A tyrosine on one strand of a lipocalin-like domain-containing protein from a Saprospiraceae bacterium is the only aromatic residue in the site considered here. Around it lie acidic side chains, small hydrophobic residues and several loops. The binder is a 114-residue nanobody. All structures and effects on binding are computed estimates that have not been tested by experiment.

Target sequence: MRIVVLCLFVLTLVSCNRDPHVSSAMVVGAWEVVSAERNGKETETLNGAYFEFGDNGTMTSNYLGEDETSLFSVNDAMIKQVRPDQSEIDFKVEKMIPDTMILATSIQTIPFRFVMRKINSEHEAN

Starting nanobody: DVQLQESGGGLVQAGGSLRLSCAASGSIFDSVLTGWWRQAPGKEREFVARINKGGSKLLADSVKGRFTISIDSAENTLALQMNRLKPEDTAVYYCFAAGRSTYWGQGTQVTVSS

Folding the sequences together gives this model.
């Protein structure tokens, strides 16, 4: 017990227990996919994709091919999507800074990675 | 309910130019992204270009430096200026608008002869 707990606390305490700090307030807004990988390989098929996360716990996106409004929640650097058919998709937030979010997920066993930039209606209002 | 209608397609010689327009029945600014995809015979639909509501643009590598995307807010239209056209640009070009819903136009044929 002490060796396992100590190793986890000494080597990976923050990493094991916490991913990057991600709040729902940081996620809320509109995001455009600026690059993507499918199965580890760059693809342009997602260059028309967007994600819109509302402060009411809903999200809208076309990343699966058509627009869909679903529910989302943010916990421990994970964004969980709950689709209208009750299926769930988990996105690991690999990076979160004010204007950039990187998400990783698996869709039908195929890994995807999205590099997303926050969409501003006005150029960088101060 | 938004309807999109493309225009400006046609036949052009290699090296020539065309300007595609996409008119929307609703405000084009209600969309998060607006842009163009194309489909050549026997091929999958291919991304061409898009612009977000803040004016930021993304173009496919195959068209960078040749194509320009823009929005005319006064005319409520999306435009694709296509310069230095090549035979491989031959396709049906579709306008799209993505946001709360995604809408597609009916497509306009662009044919580039050698």
């Amino acid at each position: 017990m002490r060796i396992v707990v100590l190793c986890l606390f000494v080597l990976t305490l923050v990493s094991c227990n916490r991913d990057p700090h991600v709040s729902s307030a940081m996620v809320v807004g509109a995001w455009e996919v600026v690059s993507a990988e499918r199965n580890g390989k760059e693809t342009e098929t997602l260059n028309g994709a967007y994600f819109e996360f509302g402060d009411n716990g809903t999200m809208t996106s076309n990343y699966l091919g058509e627009d869909e409004t679903s529910l989302f929640s943010v916990n421990d650097a994970m964004i969980k999507q709950v689709r209208p058919d009750q299926s769930e998709i988990d996105f690991k937030v690999e990076k979160m800074i004010p204007d950039t979010m990187i998400l990783a997920t698996s869709i039908q066993t195929i890994p995807f990675r999205f590099v997303m930039r926050k969409i501003n209606s006005e150029h960088e209002a101060n | 309910d938004v309807q999109l209608q493309e225009s400006g397609g046609g036949l052009v010689q290699a090296g020539g130019s065309l300007r595609l327009s996409c008119a929307a029945s609703g405000s084009i600014f209600d969309s998060v992204l607006t842009g163009w995809w194309r489909q050549a015979p026997g091929k999958e639909r291919e991304f061409v270009a898009r612009i977000n509501k803040g004016g930021s643009k993304l173009l496919a590598d195959s068209v960078k430096g040749r194509f320009t995307i823009s929005i005319d807010s006064a005319e409520n239209t999306l435009a694709l200026q296509m310069n230095r056209l090549k035979p491989e640009d031959t396709a049906v070009y579709y306008c799209f608008a993505a946001g709360r819903s995604t809408y597609w136009g009916q497509g306009t044929q662009v044919t580039v002869s050698s």

Numbering runs sequentially along each chain and follows no antibody scheme. Initially, CDR1 and CDR3 meet the tyrosine, target Y50, while CDR2 forms a salt bridge with target E32. The framework reaches target E44, T45 and N47, and binder T102 hydrogen-bonds to target D67. Each candidate is made from, and compared with, the best design so far, called the current lead.

## Candidate 1: V32L and S101G

V32L lengthens a CDR1 side chain that rests on target Y50, and S101G removes a CDR3 side chain that grazes target D67. Predicted affinity increases greatly, and both replacements are carried forward.

L32 keeps the tyrosine contact and also reaches target A30 and I119, suggesting that leucine fills this hydrophobic patch better, although the glycine may contribute too. Binder L58 and F96 gain contacts with target V34 and G48, respectively. Binder L33 and G99 lose their interactions with target Y50, and binder S56 its hydrogen bond to target R117.

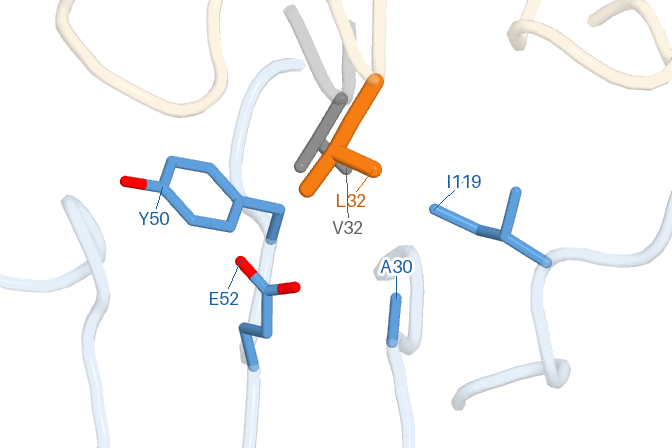
V32L near target A30, Y50, E52 and I119, with the old side chain in gray, the new one in orange and target residues in blue. Throughout, dashed lines are the polar contacts of just the one model drawn; the text follows the consensus of the predictions, so the two can differ.

## Candidate 2: L58A and G101D

L58A shortens a CDR2 residue lying against target V34 and N47, while G101D adds an acid at the edge of target D67. This is a much poorer predicted binder, with no reliable modeled pose. Lost hydrophobic packing, repulsion between the aspartates, or both could be responsible.

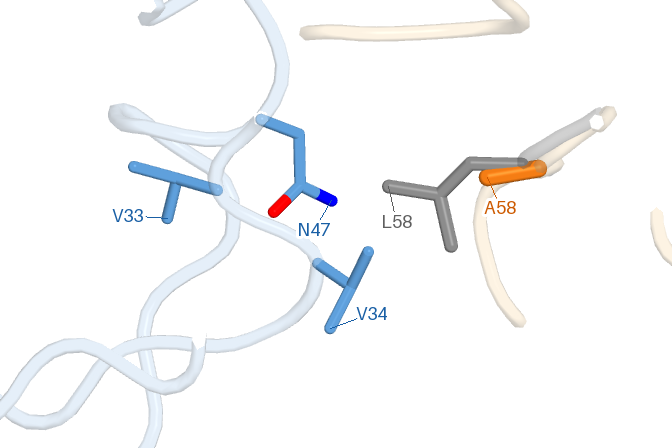
L58A overlaid on the earlier pose, with target V33, V34 and N47.

## Candidate 3: N52S and T102V

N52S changes a CDR2 residue that hydrogen-bonds to target E32 and touches target I119. T102V changes a CDR3 residue bonded to target D67 through both side chain and backbone. Predicted affinity decreases sharply, and the binder's placement becomes uncertain. Valine lacks threonine's hydroxyl, and serine may be too short to substitute for asparagine, so either could disrupt a polar contact.

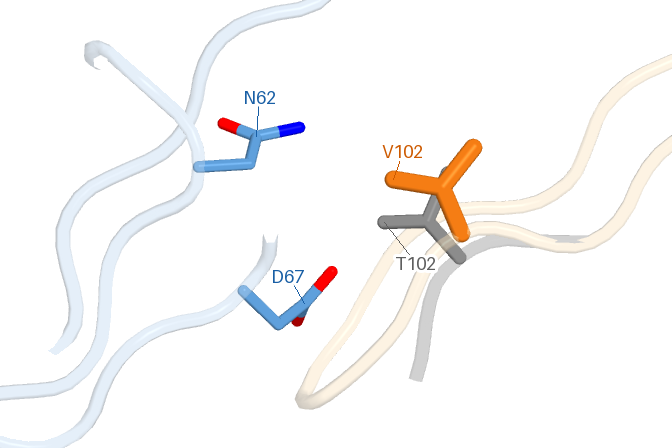
T102V overlaid on the earlier pose, with target N62 and D67.

## Candidate 4: R100G

R100G removes a long, charged CDR3 side chain that only brushes target Y50 and D67. The result is a better predicted binder and becomes the current lead. G100 makes only marginal contact with target Y50 and E52, so the contacts do not explain the gain. Glycine may let the loop settle more easily.

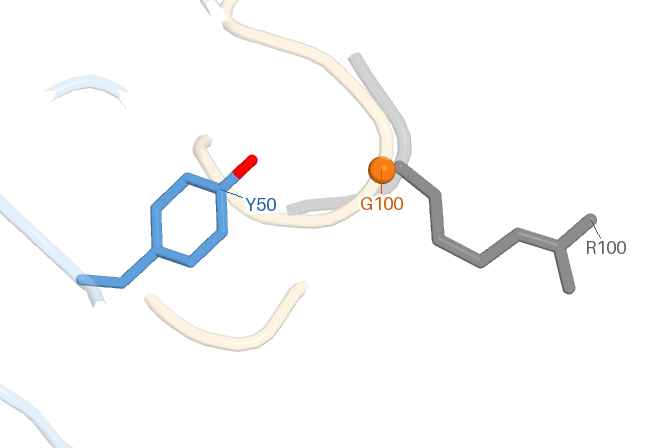
R100G beside target Y50.

## Candidate 5: L33H

L33H places an imidazole ring in CDR1 where leucine packs against target G48. Predicted affinity falls steeply, and no dependable pose emerges. Because glycine has no side chain, this position sits close to the target backbone, where a rigid, polar ring probably fits less well than an aliphatic group.

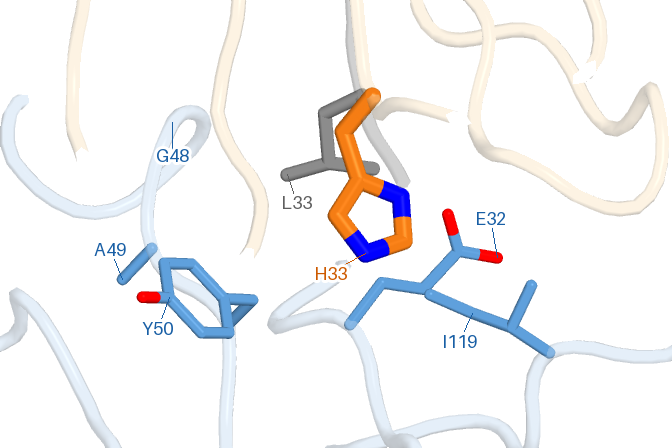
L33H overlaid on the earlier pose, with target E32, G48, A49, Y50 and I119.

## Candidate 6: L59A and F96E

L59A trims a CDR2 residue with little contact beyond a brush with target E44. F96E puts an acid in place of the CDR3 ring that covers target G48. The pair gives a far poorer predicted binder that cannot be placed with confidence. Burying a charge near the target backbone is a plausible cost, though the alanine's effect cannot be separated from it.

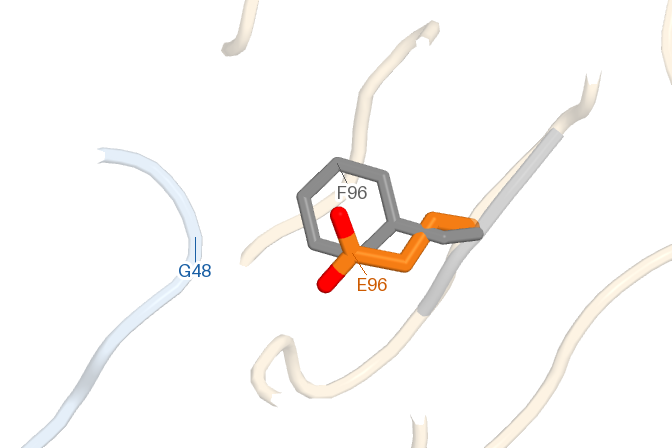
F96E overlaid on the earlier pose, with target G48.

## Candidate 7: L32N and G99L

L32N makes a polar residue of the CDR1 leucine, which in the current lead touches target A30, Y50, E52 and I119. G99L adds bulk to CDR3 where it skims target Y50. There is a large decrease in predicted affinity, and the pose is unresolved. Asparagine probably suits the hydrophobic patch poorly, and leucine may strain a loop that needs glycine.

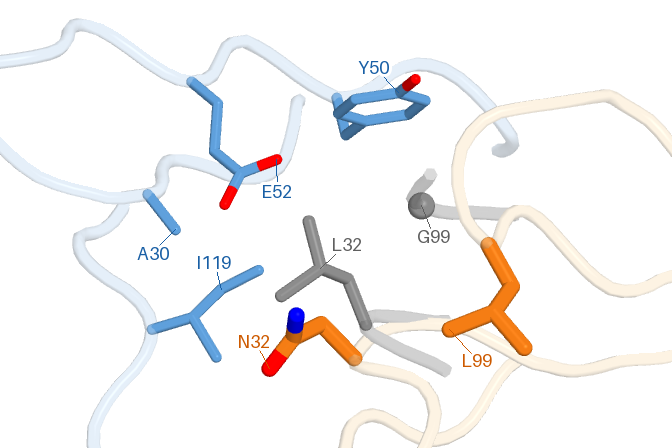
L32N and G99L overlaid on the earlier pose, with target A30, Y50, E52 and I119.

## Candidate 8: G99R

G99R alone changes the CDR3 glycine at the margin of target Y50. Predicted affinity decreases substantially. The arginine finds no stable partner on the target, and framework F47 loses a contact with target E44. Since the glycine itself touches so little, its value may lie in the loop shape it allows.

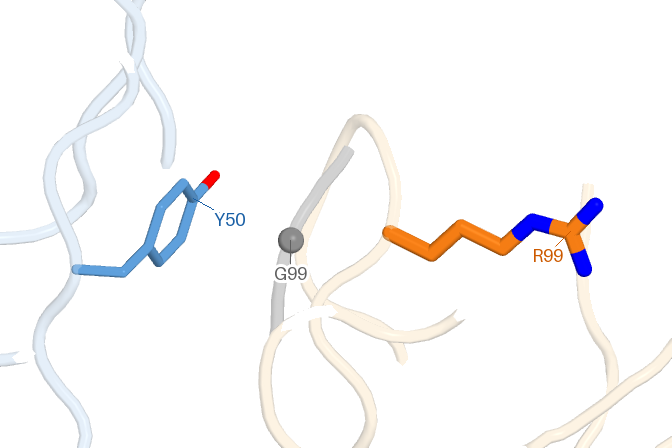
G99R beside target Y50.

## Candidate 9: L32D and S56P

L32D introduces a charge where CDR1 meets target A30, Y50, E52 and I119. S56P constrains a CDR2 position in slight contact with target E32. The candidate is a much poorer predicted binder and has no convincing pose. Aspartate would face both nonpolar surface and the like charge of target E52, while proline could distort CDR2.

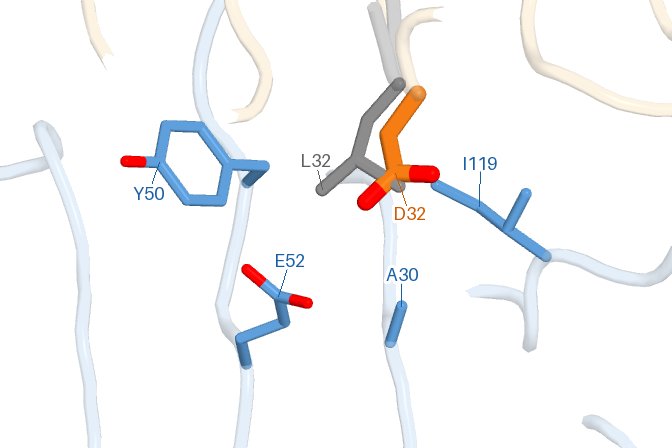
L32D overlaid on the earlier pose, with target A30, Y50, E52 and I119.

## Candidate 10: G101H and T102Y

G101H and T102Y bring two rings into CDR3. In the current lead, both positions hydrogen-bond to target D67 through their backbone, and the threonine side chain also bonds to target N62 and D67. Predicted affinity drops by a wide margin.

Y102 rests against target D67 without those hydrogen bonds, H101 has no persistent target contact, and framework F47 loses target E44. Added bulk apparently does not compensate for the lost polar network.

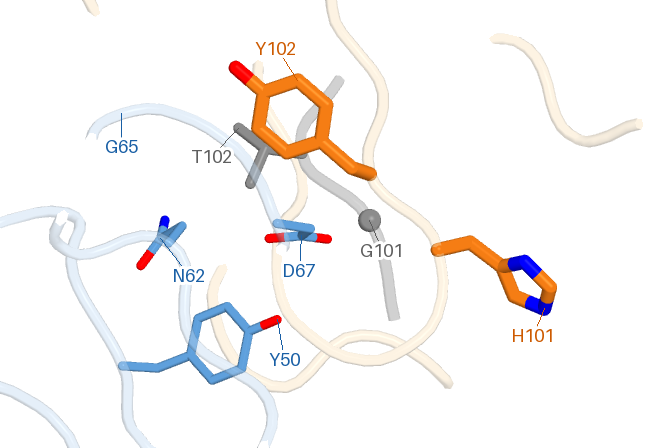
T102Y and G101H with target Y50, N62, G65 and D67.

## Candidate 11: L33I and R50K

L33I changes the branching of the CDR1 residue on target G48. R50K changes the CDR2 arginine that packs and forms a salt bridge with target E32 and hydrogen-bonds to the backbone of target V33 and N47. Predicted affinity increases, and both replacements enter the current lead.

I33 touches target E32 as well as G48. K50 preserves the salt bridge and backbone bonds, and now packs against target N47. Nearby, binder K53 meets target I119, binder S56 rests on target R117, and the backbone of binder K57 bonds to that arginine. The two conservative changes may seat CDR2 more closely, but neither can be credited alone.

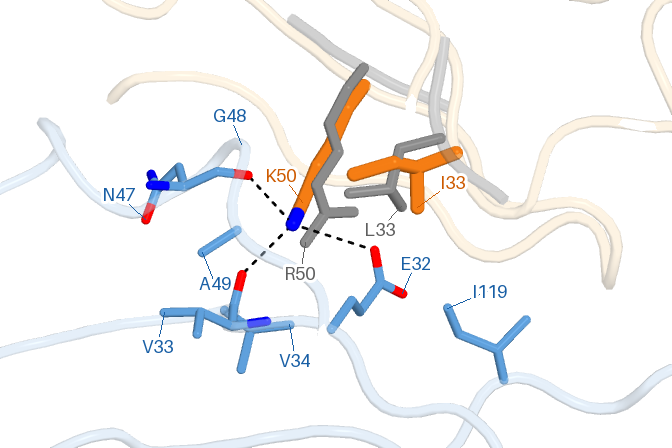
R50K and L33I with target E32, V33, V34, N47, G48, A49 and I119.

## Candidate 12: L58Y and T102S

L58Y enlarges the CDR2 residue on target V34 and N47, and T102S removes a methyl group from the CDR3 residue bonded to target N62 and D67. Together they make a far poorer predicted binder, whose position is uncertain. Tyrosine may crowd its neighbors, or serine may hold its hydroxyl less precisely than threonine does.

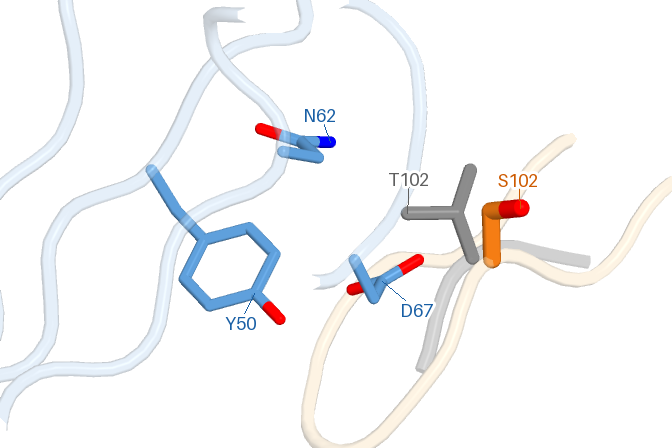
T102S overlaid on the earlier pose, with target Y50, N62 and D67.

## Candidate 13: G100D and G101R

G100D and G101R put charges on adjacent CDR3 glycines. Both lie lightly against target Y50, the first also near target E52 and the second near target D67. Predicted affinity decreases heavily, and modeling yields no trustworthy pose. Although arginine could in principle pair with target D67, reduced loop freedom or repulsion from target E52 may outweigh any such benefit.

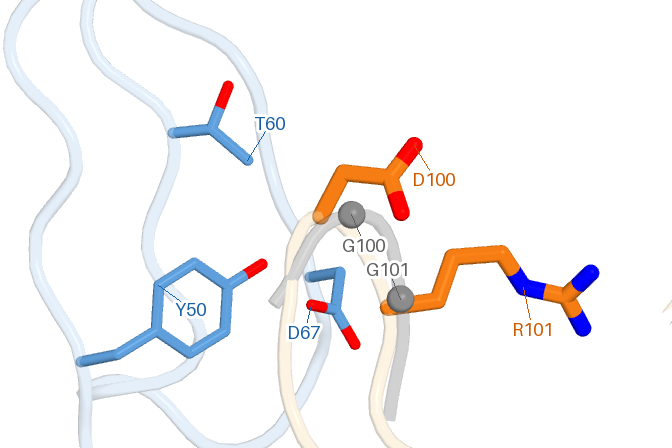
G100D and G101R overlaid on the earlier pose, with target Y50, T60 and D67.

## Candidate 14: F29S

F29S removes the CDR1 ring that lies against target H123. Predicted affinity is essentially unchanged, and the current lead is retained. S29 has no lasting target contact, and binder K53 loses target I119, while the backbone of binder G100 gains a hydrogen bond to target Y50. The contact with the histidine, near the end of the target chain, appears dispensable.

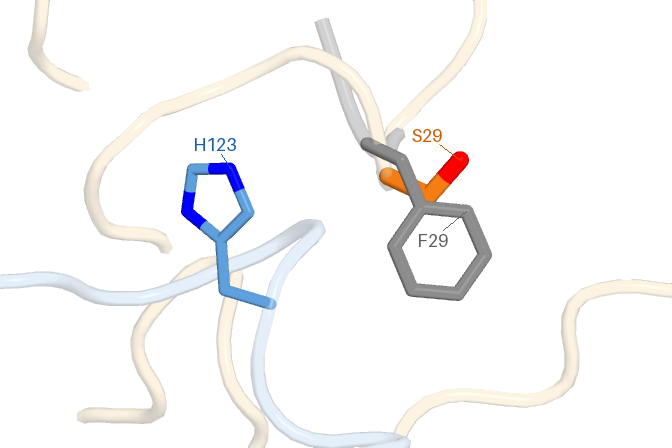
F29S beside target H123.

## Candidate 15: A98Y and G101L

A98Y enlarges the CDR3 alanine that sits on target Y50, and G101L adds a side chain at the fringe of target Y50 and D67. A much poorer predicted binder results, without a well-defined pose. Either replacement could crowd a loop that approaches the tyrosine with very small residues.

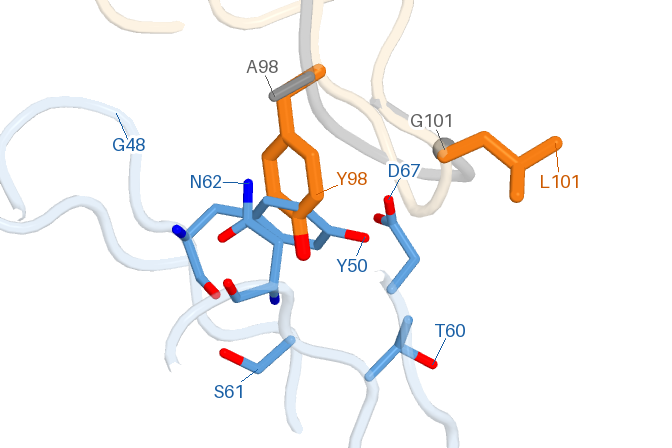
A98Y and G101L overlaid on the earlier pose, with target G48, Y50, T60, S61, N62 and D67.

## Candidate 16: G54L and G99R

G54L adds a hydrophobic side chain to CDR2 where it grazes target N120, E122 and H123. G99R again changes the CDR3 glycine bordering target Y50. The decrease in predicted affinity is large.

L54 reaches target I119, but R99 has no consistent contact and the binder shifts. Binder L32, K53 and S56 lose their packing on target Y50, I119 and R117, respectively. G99R was already costly alone, so the effect of G54L remains unclear.

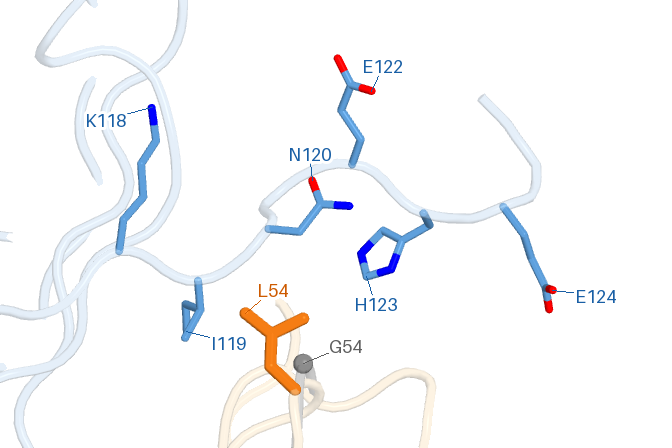
G54L with target K118, I119, N120, E122, H123 and E124.

## Candidate 17: F29I

F29I exchanges the CDR1 ring on target H123 for a branched aliphatic group. Predicted affinity stays about level, so the replacement is not adopted. I29 keeps the histidine contact, while binder K53 loses target I119. As with serine, the result suggests that this position contributes little.

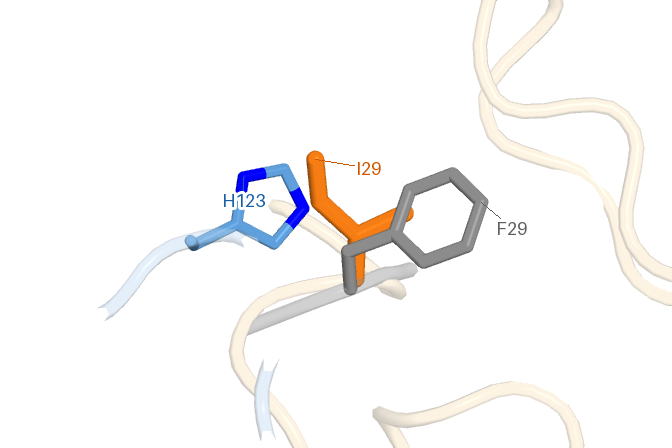
F29I beside target H123.

## Candidate 18: G99P

G99P restricts the CDR3 backbone where glycine lightly touches target Y50. This makes a far poorer predicted binder. P99 holds no regular target contact, and the pose moves, separating binder K53 from target I119 and binder S56 and K57 from target R117. Together with the arginine result, this suggests that the loop's shape at position 99 helps position the whole nanobody.

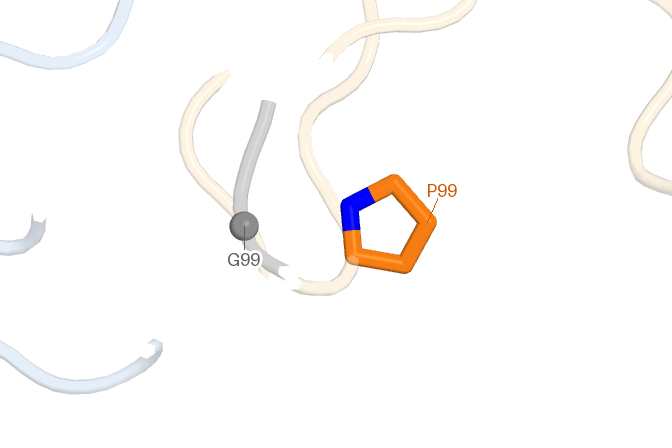
G99P with the earlier binder overlaid on the new pose, where no target residue is close enough to be drawn.

## Final design and site preferences

Candidate 11 is the best design overall, carrying V32L, L33I, R50K, R100G and S101G. Its predicted affinity is far higher than that of the starting nanobody, and its interface is modeled with confidence.

Final nanobody: DVQLQESGGGLVQAGGSLRLSCAASGSIFDSLITGWWRQAPGKEREFVAKINKGGSKLLADSVKGRFTISIDSAENTLALQMNRLKPEDTAVYYCFAAGGGTYWGQGTQVTVSS

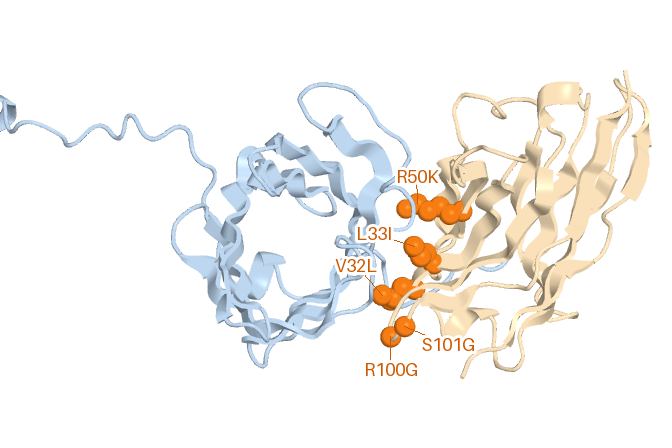
The final complex, with the target in pale blue, the binder in pale orange and side chains that differ from the start as orange spheres.

The predictions favor aliphatic residues in CDR1, with leucine at binder position 32 on target A30 and Y50, and isoleucine at 33 on target G48. Binder L58 and F96 extend the packing over target V34, N47 and G48. The polar anchors are binder K50 and N52 at target E32, with the lysine also bonding to the target backbone, and binder T102 at target N62 and D67. Evidence for most of these positions comes from paired replacements, so their individual importance is inferred.

In CDR3, the predictions favor a compact stretch beside target Y50, with alanine at 98 and glycine at 99 through 101. They argue against bulk, charge or proline there, against polar residues at binder positions 32 and 33, and against disturbing the threonine at 102. Binder position 29 tolerates both a small polar and an aliphatic side chain, with no predicted gain from either.